Designing a minibinder for a gamma-glutamylcyclotransferase

The target is a gamma-glutamylcyclotransferase from Persicimonas caeni. The site of interest combines loops, one near the start of the chain, with neighboring stretches of helix, and offers both charged and nonpolar side chains.

The target sequence is: MTVRTEQMTRLFVYGTLRPSESRWPAIEEFVARAEPAKLEGFRMHALPEGYPAIEPGQGEVIGTLLHLEPALVVAALAKADQIEGYIEGSPDSLYERVVVDVGGADAYTYVYHPNRRDHLHTRGRLIESGDWLNRG

The starting binder, a helical protein of 90 residues, is: NEELTEEEREEEEDLAIQYRGKEALEEIKEALKNGDLDRILEVLKELKREFKGSPMFDDFLKVMRKLMRKYGVSEEEIDKIEREVESVDQ

The predicted pose of the binder on its target:
């Protein structure tokens, strides 16, 4: 008997990759289902570039938990990484892909790269609602 | 690797299937842009053999059906492709 080790198939999105948002069409084909979700312990800023960024902090982030097709997780993450400007090991990445707890389940998400903290804090606007779709 | 647990060996196999699936997806997208349905069928048949009965092939095929529909392939042609892929010996 062989039991396959399950890979992580969950991706929490909170900005332009949410369903009906501008980048959703680029990843839609990889998504088996999507459900509303919240990420505790993070706070969100709106960046002047026109997209949100989150970092650890007091608060919660409103988003969507995407359940990726198991056969295409590698392809889905490669595409999402491209969109988010994540390059593994690069200090020049725009976002980092990390594992977080979303409602008791592990999921990938994209947090603003630590090297860009000054930009986030000097140019960003705190979104008190934690929700890109309710950013004021 | 002779030191891998059964669980680790299965993880390596799953990853290999995932990378091969990504390559196949790219090949199929290119073929769809060119309208080359024979090429799509060729890639899917090869992939089915490489998946060796893995249930991931059925998941992959489900996505391919959606993708072919998105590119305007008729339901009749999609059904024909799926029937030909289903007939591939293991």
């Amino acid at each position: 008997m062989t039991v396959r080790t399950e890979q992580m198939t969950r991706l929490f999105v909170y900005g332009t990759l949410r369903p009906s948002e501008s980048r959703w069409p680029a990843i839609e084909e990889f998504v088996a289902r999507a459900e509303p979700a919240k990420l505790e312990g993070f706070r969100m800023h709106a960046l002047p570039e026109g997209y949100p960024a989150i970092e650890p902090g007091q608060g919660e982030v409103i988003g969507t938990l995407l359940h990726l097709e198991p056969a295409l997780v590698v392809a889905a993450l490669a595409k999402a990484d491209q969109i988010e400007g994540y390059i593994e090991g690069s200090p020049d990445s725009l976002y980092e892909r990390v594992v977080v707890d979303v409602g008791g389940a592990d999921a990938y998400t994209y947090v603003y790269h630590p090297n860009r903290r000054d930009h986030l804090h000097t140019r960003g606007r705190l979104i008190e609602s934690g929700d890109w779709l309710n950013r004021g | 690797n002779e030191e891998l647990t059964e669980e680790e060996r299965e993880e390596e196999e799953d990853l290999a299937i995932q990378y091969r699936g990504k390559e196949a997806l790219e090949e199929i997208k290119e073929a769809l842009k060119n309208g080359d349905l024979d090429r799509i069928l060729e890639v899917l048949k090869e992939l089915k053999r490489e998946f060796k009965g893995s249930p991931m092939f059925d998941d992959f095929l489900k996505v391919m059906r959606k993708l072919m529909r998105k590119y305007g392939v008729s339901e009749e042609e999609i059904d024909k492709i799926e029937r030909e892929v289903e007939s591939v010996d293991q």

Every structure and outcome here is computed, and none is measured in a lab. Each step makes swaps in the template, the best binder so far. That is initially the starting design, which the model cannot place reliably on the target.

Q: What do Q18V/M56H do in step 1?

A: The pair ranks lower. Binder helix 1 trades an amide for a nonpolar branch and helix 3 gains a polar ring, but the placement stays uncertain.

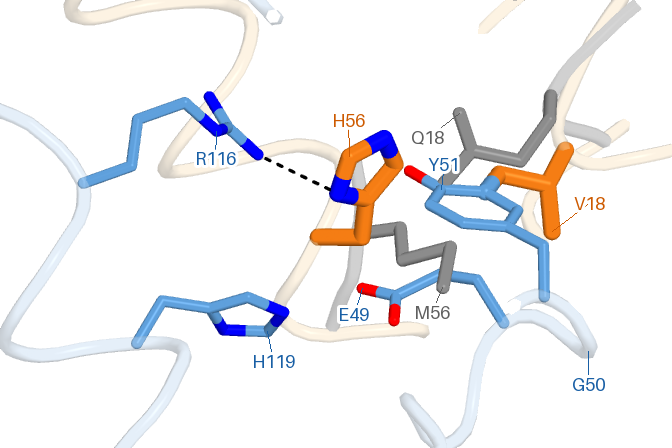
Q18V/M56H near target Glu49, Tyr51 and Arg116, with the old binder laid onto the new pose, old side chains gray, new ones orange and target residues blue. The close-ups each come from a single predicted structure, whose polar contacts are dashed; only those that persist from model to model count as bonds in the text.

Q: How do E13D/F60H/L67G fare in step 2?

A: The calculation disfavors them. Helix 3 loses nonpolar bulk and takes on a flexible glycine, which might loosen the fold, though no dependable pose shows the cause.

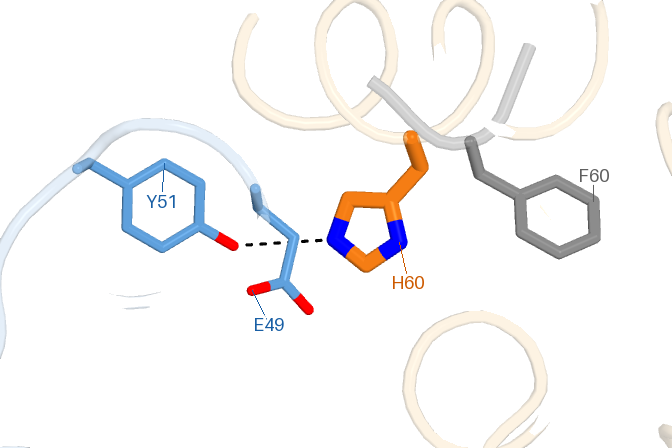
F60H near target Glu49 and Tyr51, with the old binder laid onto the new pose.

Q: Step 3 tries E13V/Q18K/Y19E. What happens?

A: A weaker binder is expected. Helix 1 has its charges rearranged and loses an aromatic ring, without finding a definite position on the target.

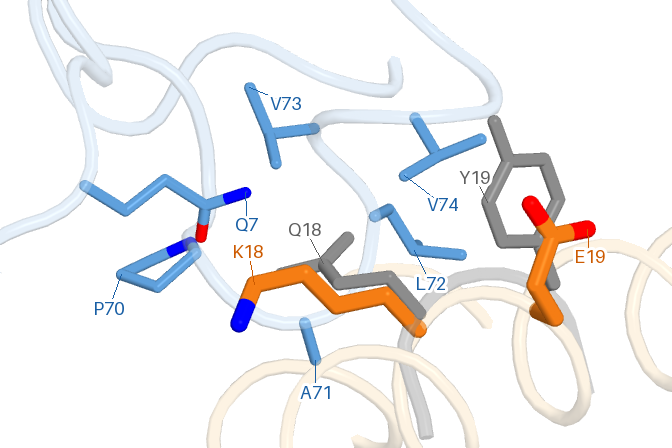
Q18K/Y19E near target Gln7 and Pro70 through Val74.

Q: What about E6V/E11Y/V63L in step 4?

A: These are expected to hurt. Two helix 1 acids become uncharged and a helix 3 side chain grows, yet the docking remains unresolved.

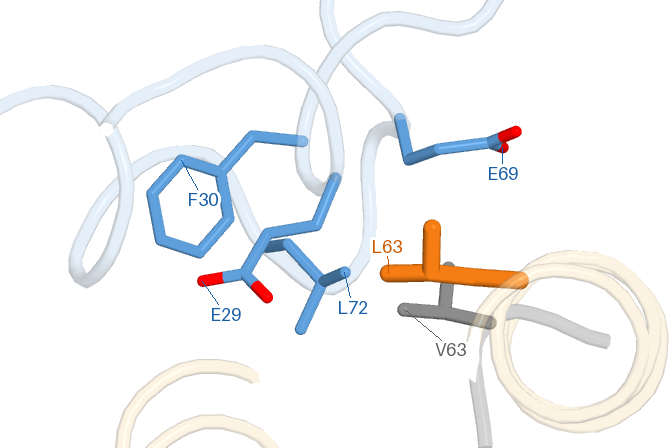
V63L near target Glu29, Phe30, Glu69 and Leu72.

Q: Where do E6I/Q18I leave step 5?

A: The design ranks lower, again without a trustworthy pose. Every replacement of binder Gln18 has been in a disfavored set, though never alone.

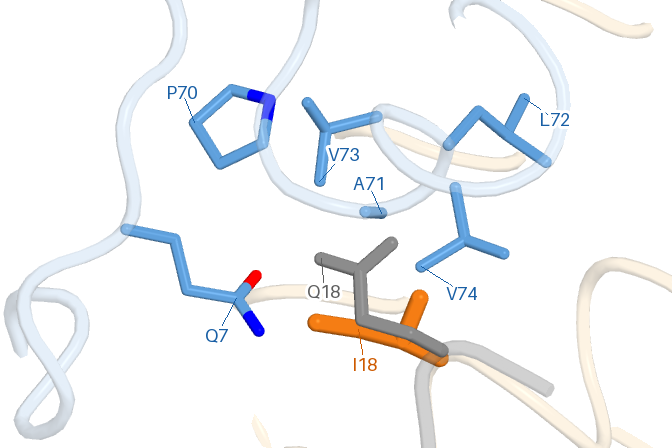
Q18I near target Gln7 and Pro70 through Val74.

Q: How does step 6, D14S/L67K, compare?

A: It is disfavored. Helix 1 drops an acid and helix 3 exchanges a greasy side chain for a charge, with no reliable contacts to explain the result.

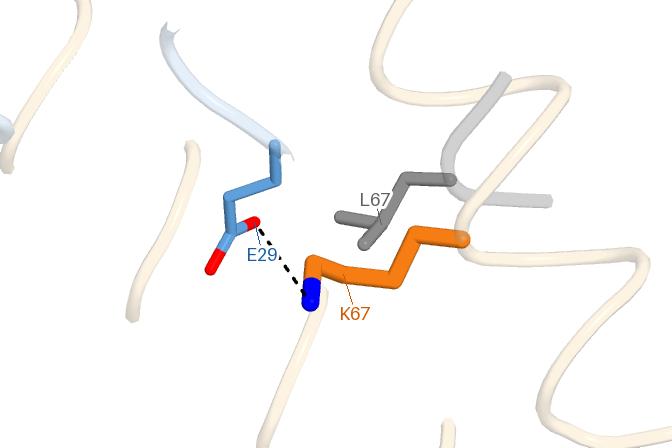
L67K near target Glu29.

Q: And D59F/K62R/L67K in step 7?

A: This set is expected to bind more weakly. Helix 3 gains an aromatic ring and becomes more positive, but the binder's position is still in doubt.

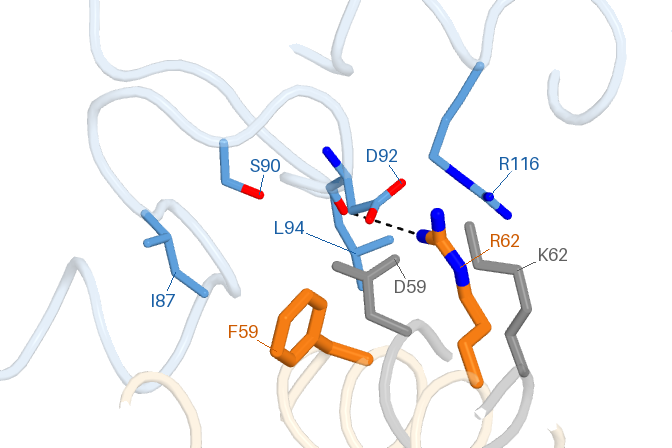
D59F/K62R near target Ile87, Asp92, Leu94 and Arg116, with the old binder laid onto the new pose.

Q: What comes of E11M/L25I/K29H in step 8?

A: The ranking is essentially unchanged, although contacts now appear. The binder's Met11 rests on target Thr5, its Ile25 meets target Phe30 and Leu72, and its His29 hydrogen-bonds to target Glu29. The starting design remains the template.

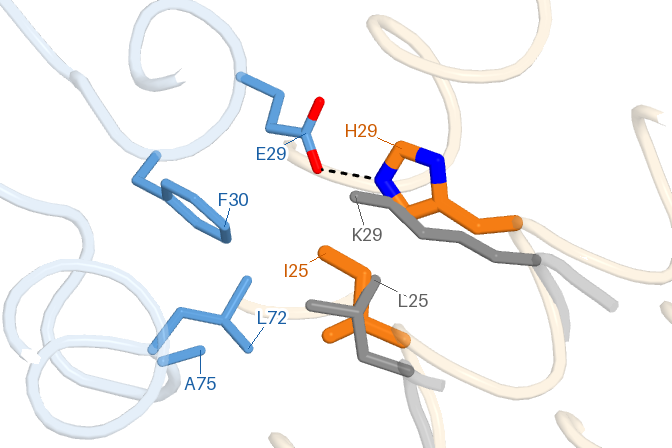
L25I/K29H with target Glu29, Phe30, Leu72 and Ala75.

Q: Step 9 brings E7A/E11Y/D59N. How does it do?

A: It ranks far higher and becomes the template. Where there was no settled interface, binder Ala7 touches target Thr5, and binder Tyr11 lies along target Arg4, Thr5 and Glu6. On helix 3, Asn59 sits against target Pro70 and Ala71, hydrogen-bonding to Glu69 and the Ala71 backbone.

Removing three acids plausibly eases repulsion from target Glu6 and Glu69, and asparagine can donate hydrogen bonds where aspartate cannot. No swap earns sole credit, and E11Y was also in the disfavored step 4.

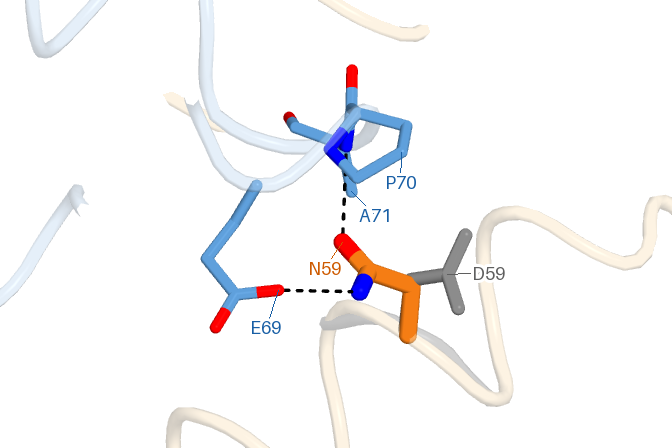
D59N with target Glu69, Pro70 and Ala71.

Q: What follows from D14N/K22M in step 10?

A: A stronger binder is expected, and both swaps carry forward. Binder Lys22 lay against target Ala75 and Ala78, while Met22 covers Val74 and Ala75, a nonpolar patch that probably suits an uncharged chain. Binder position 14 has no lasting contact either way. The binder's Tyr11 also reaches target Gln7, while its Gln18 loses a hydrogen bond to the target's Val74 backbone.

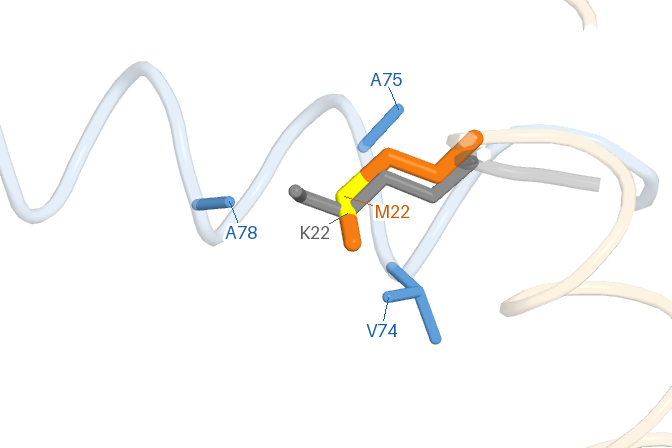
K22M with target Val74, Ala75 and Ala78.

Q: How are E8Q/K48Q/S87A received in step 11?

A: The calculation favors them, making this the new template. Binder Glu8 only grazed target Arg4 and Thr5, whereas Gln8 settles against Val3, perhaps more easily for being neutral. The binder's Gln18 gains contact with target Ala71, and its Met56 with target Pro70. The swaps in helices 2 and 4 make no lasting target contact, but could contribute indirectly.

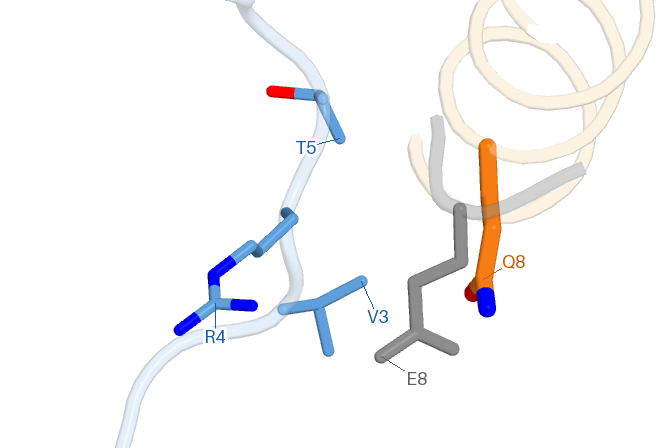
E8Q with target Val3, Arg4 and Thr5.

Q: What do E6P/E27Q/K62R change in step 12?

A: The design ranks about level, so the template stays. Binder Lys62 formed a salt bridge with target Glu69, which Arg62 does not keep despite its matching charge. Binder positions 6 and 27 stay off the target. That bridge may be dispensable.

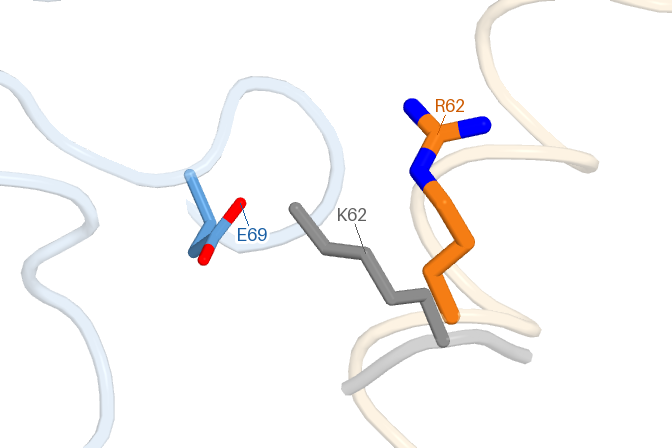
K62R with target Glu69.

Q: Step 13 tests A16T/Y19I/P55K. What is the verdict?

A: They are expected to make little difference and are dropped. Binder Ile19 leans on target Val74 as Tyr19 did, suggesting that this contact needs nonpolar surface more than a ring. Binder positions 16 and 55 do not engage the target.

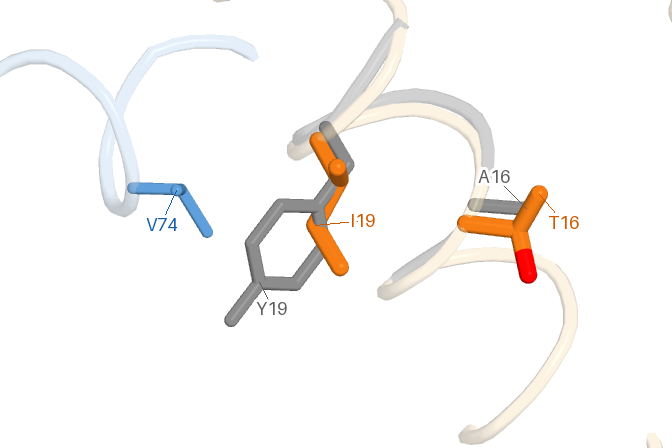
Y19I/A16T with target Val74.

Q: How do L4S/L15I play out in step 14?

A: The calculation has no clear preference, and the template is kept. Binder Ser4 gives up leucine's faint touch on target Thr5. Binder Leu15 brushed target Gln7 and Val74, while Ile15 sits more firmly on Gln7 alone. The binder's Gln18 regains its bond to the target's Val74 backbone, but its Leu25 leaves target Phe30, so gains and losses may cancel.

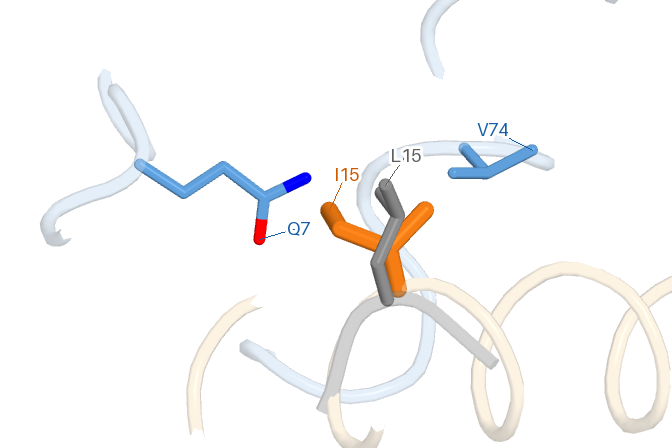
L15I with target Gln7 and Val74.

Q: What is the effect of L4V/N59Q in step 15?

A: The ranking holds steady, and neither swap is kept. Binder Val4 slips off target Thr5. The longer Gln59 loses asparagine's hydrogen bonds and only skims target Pro70 and Ala71, while the bridge from binder Lys62 to target Glu69 disappears. Binder Gln18 shifts its backbone bond from target Pro70 to Val74, and binder Lys29 gains contact with target Glu29. These may compensate, but the contacts do not fully explain the tie.

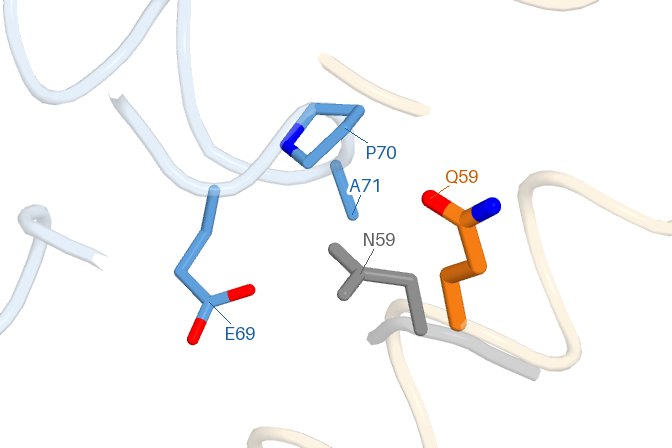
N59Q with target Glu69, Pro70 and Ala71.

Q: Where do A7E/L15K/M56Q land in step 16?

A: They are strongly disfavored, so the template stands. Binder Glu7 still touches target Thr5, but restores a charge removed in step 9. Binder Lys15 loses leucine's light contacts. Met56 sat against target Pro70 and Ala71, whereas Gln56 merely grazes them and Gln7. Making three nonpolar positions polar probably weakens the packing, though the blame cannot be divided.

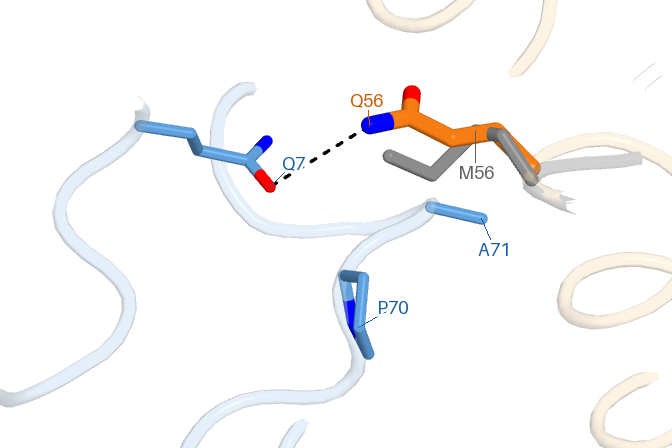
M56Q with target Gln7, Pro70 and Ala71.

The best design overall comes from step 11 and carries E7A/E8Q/E11Y/D14N/K22M/K48Q/D59N/S87A. It ranks far above the start, with a confidently predicted interface.

Its sequence is: NEELTEAQREYEENLAIQYRGMEALEEIKEALKNGDLDRILEVLKELQREFKGSPMFDNFLKVMRKLMRKYGVSEEEIDKIEREVEAVDQ

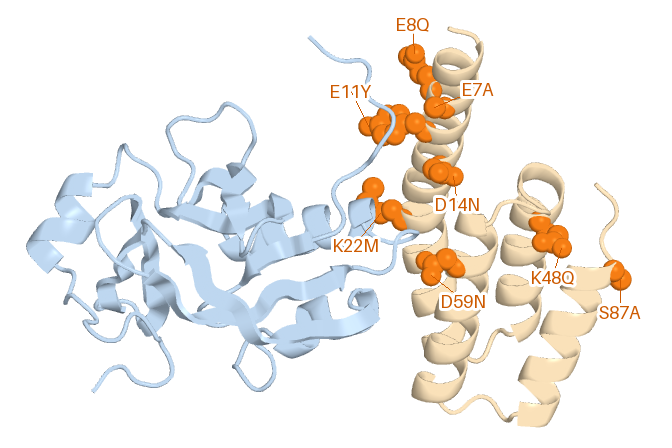
The whole final complex, with the target pale blue, the binder pale orange and side chains that differ from the start as orange spheres.

For this target, the predictions favor an interface carried by binder helices 1 and 3. Facing target Val3 through Gln7, they prefer uncharged residues: a small Ala7, a polar Gln8 and a broad Tyr11. Further along, the binder's Met22 and either tyrosine or isoleucine at 19 give nonpolar cover to the target's Val74 patch, and its Leu25 meets target Phe30.

The target loop from Glu69 to Leu72 takes nonpolar packing from binder Met56, Phe60 and Val63, plus hydrogen bonds from the amides of binder Gln18 and Asn59, although glutamine is tolerated at 59. Binder Lys29 pairs with target Glu29, and binder Lys62 and Lys66 with target Glu69, but the Lys62 bridge appears optional.

The predictions argue against keeping the original acids at binder positions 7, 11 and 59, and against making 7, 15 and 56 polar together. Since swaps always came in groups, these preferences are firmer for the combinations than for any single residue.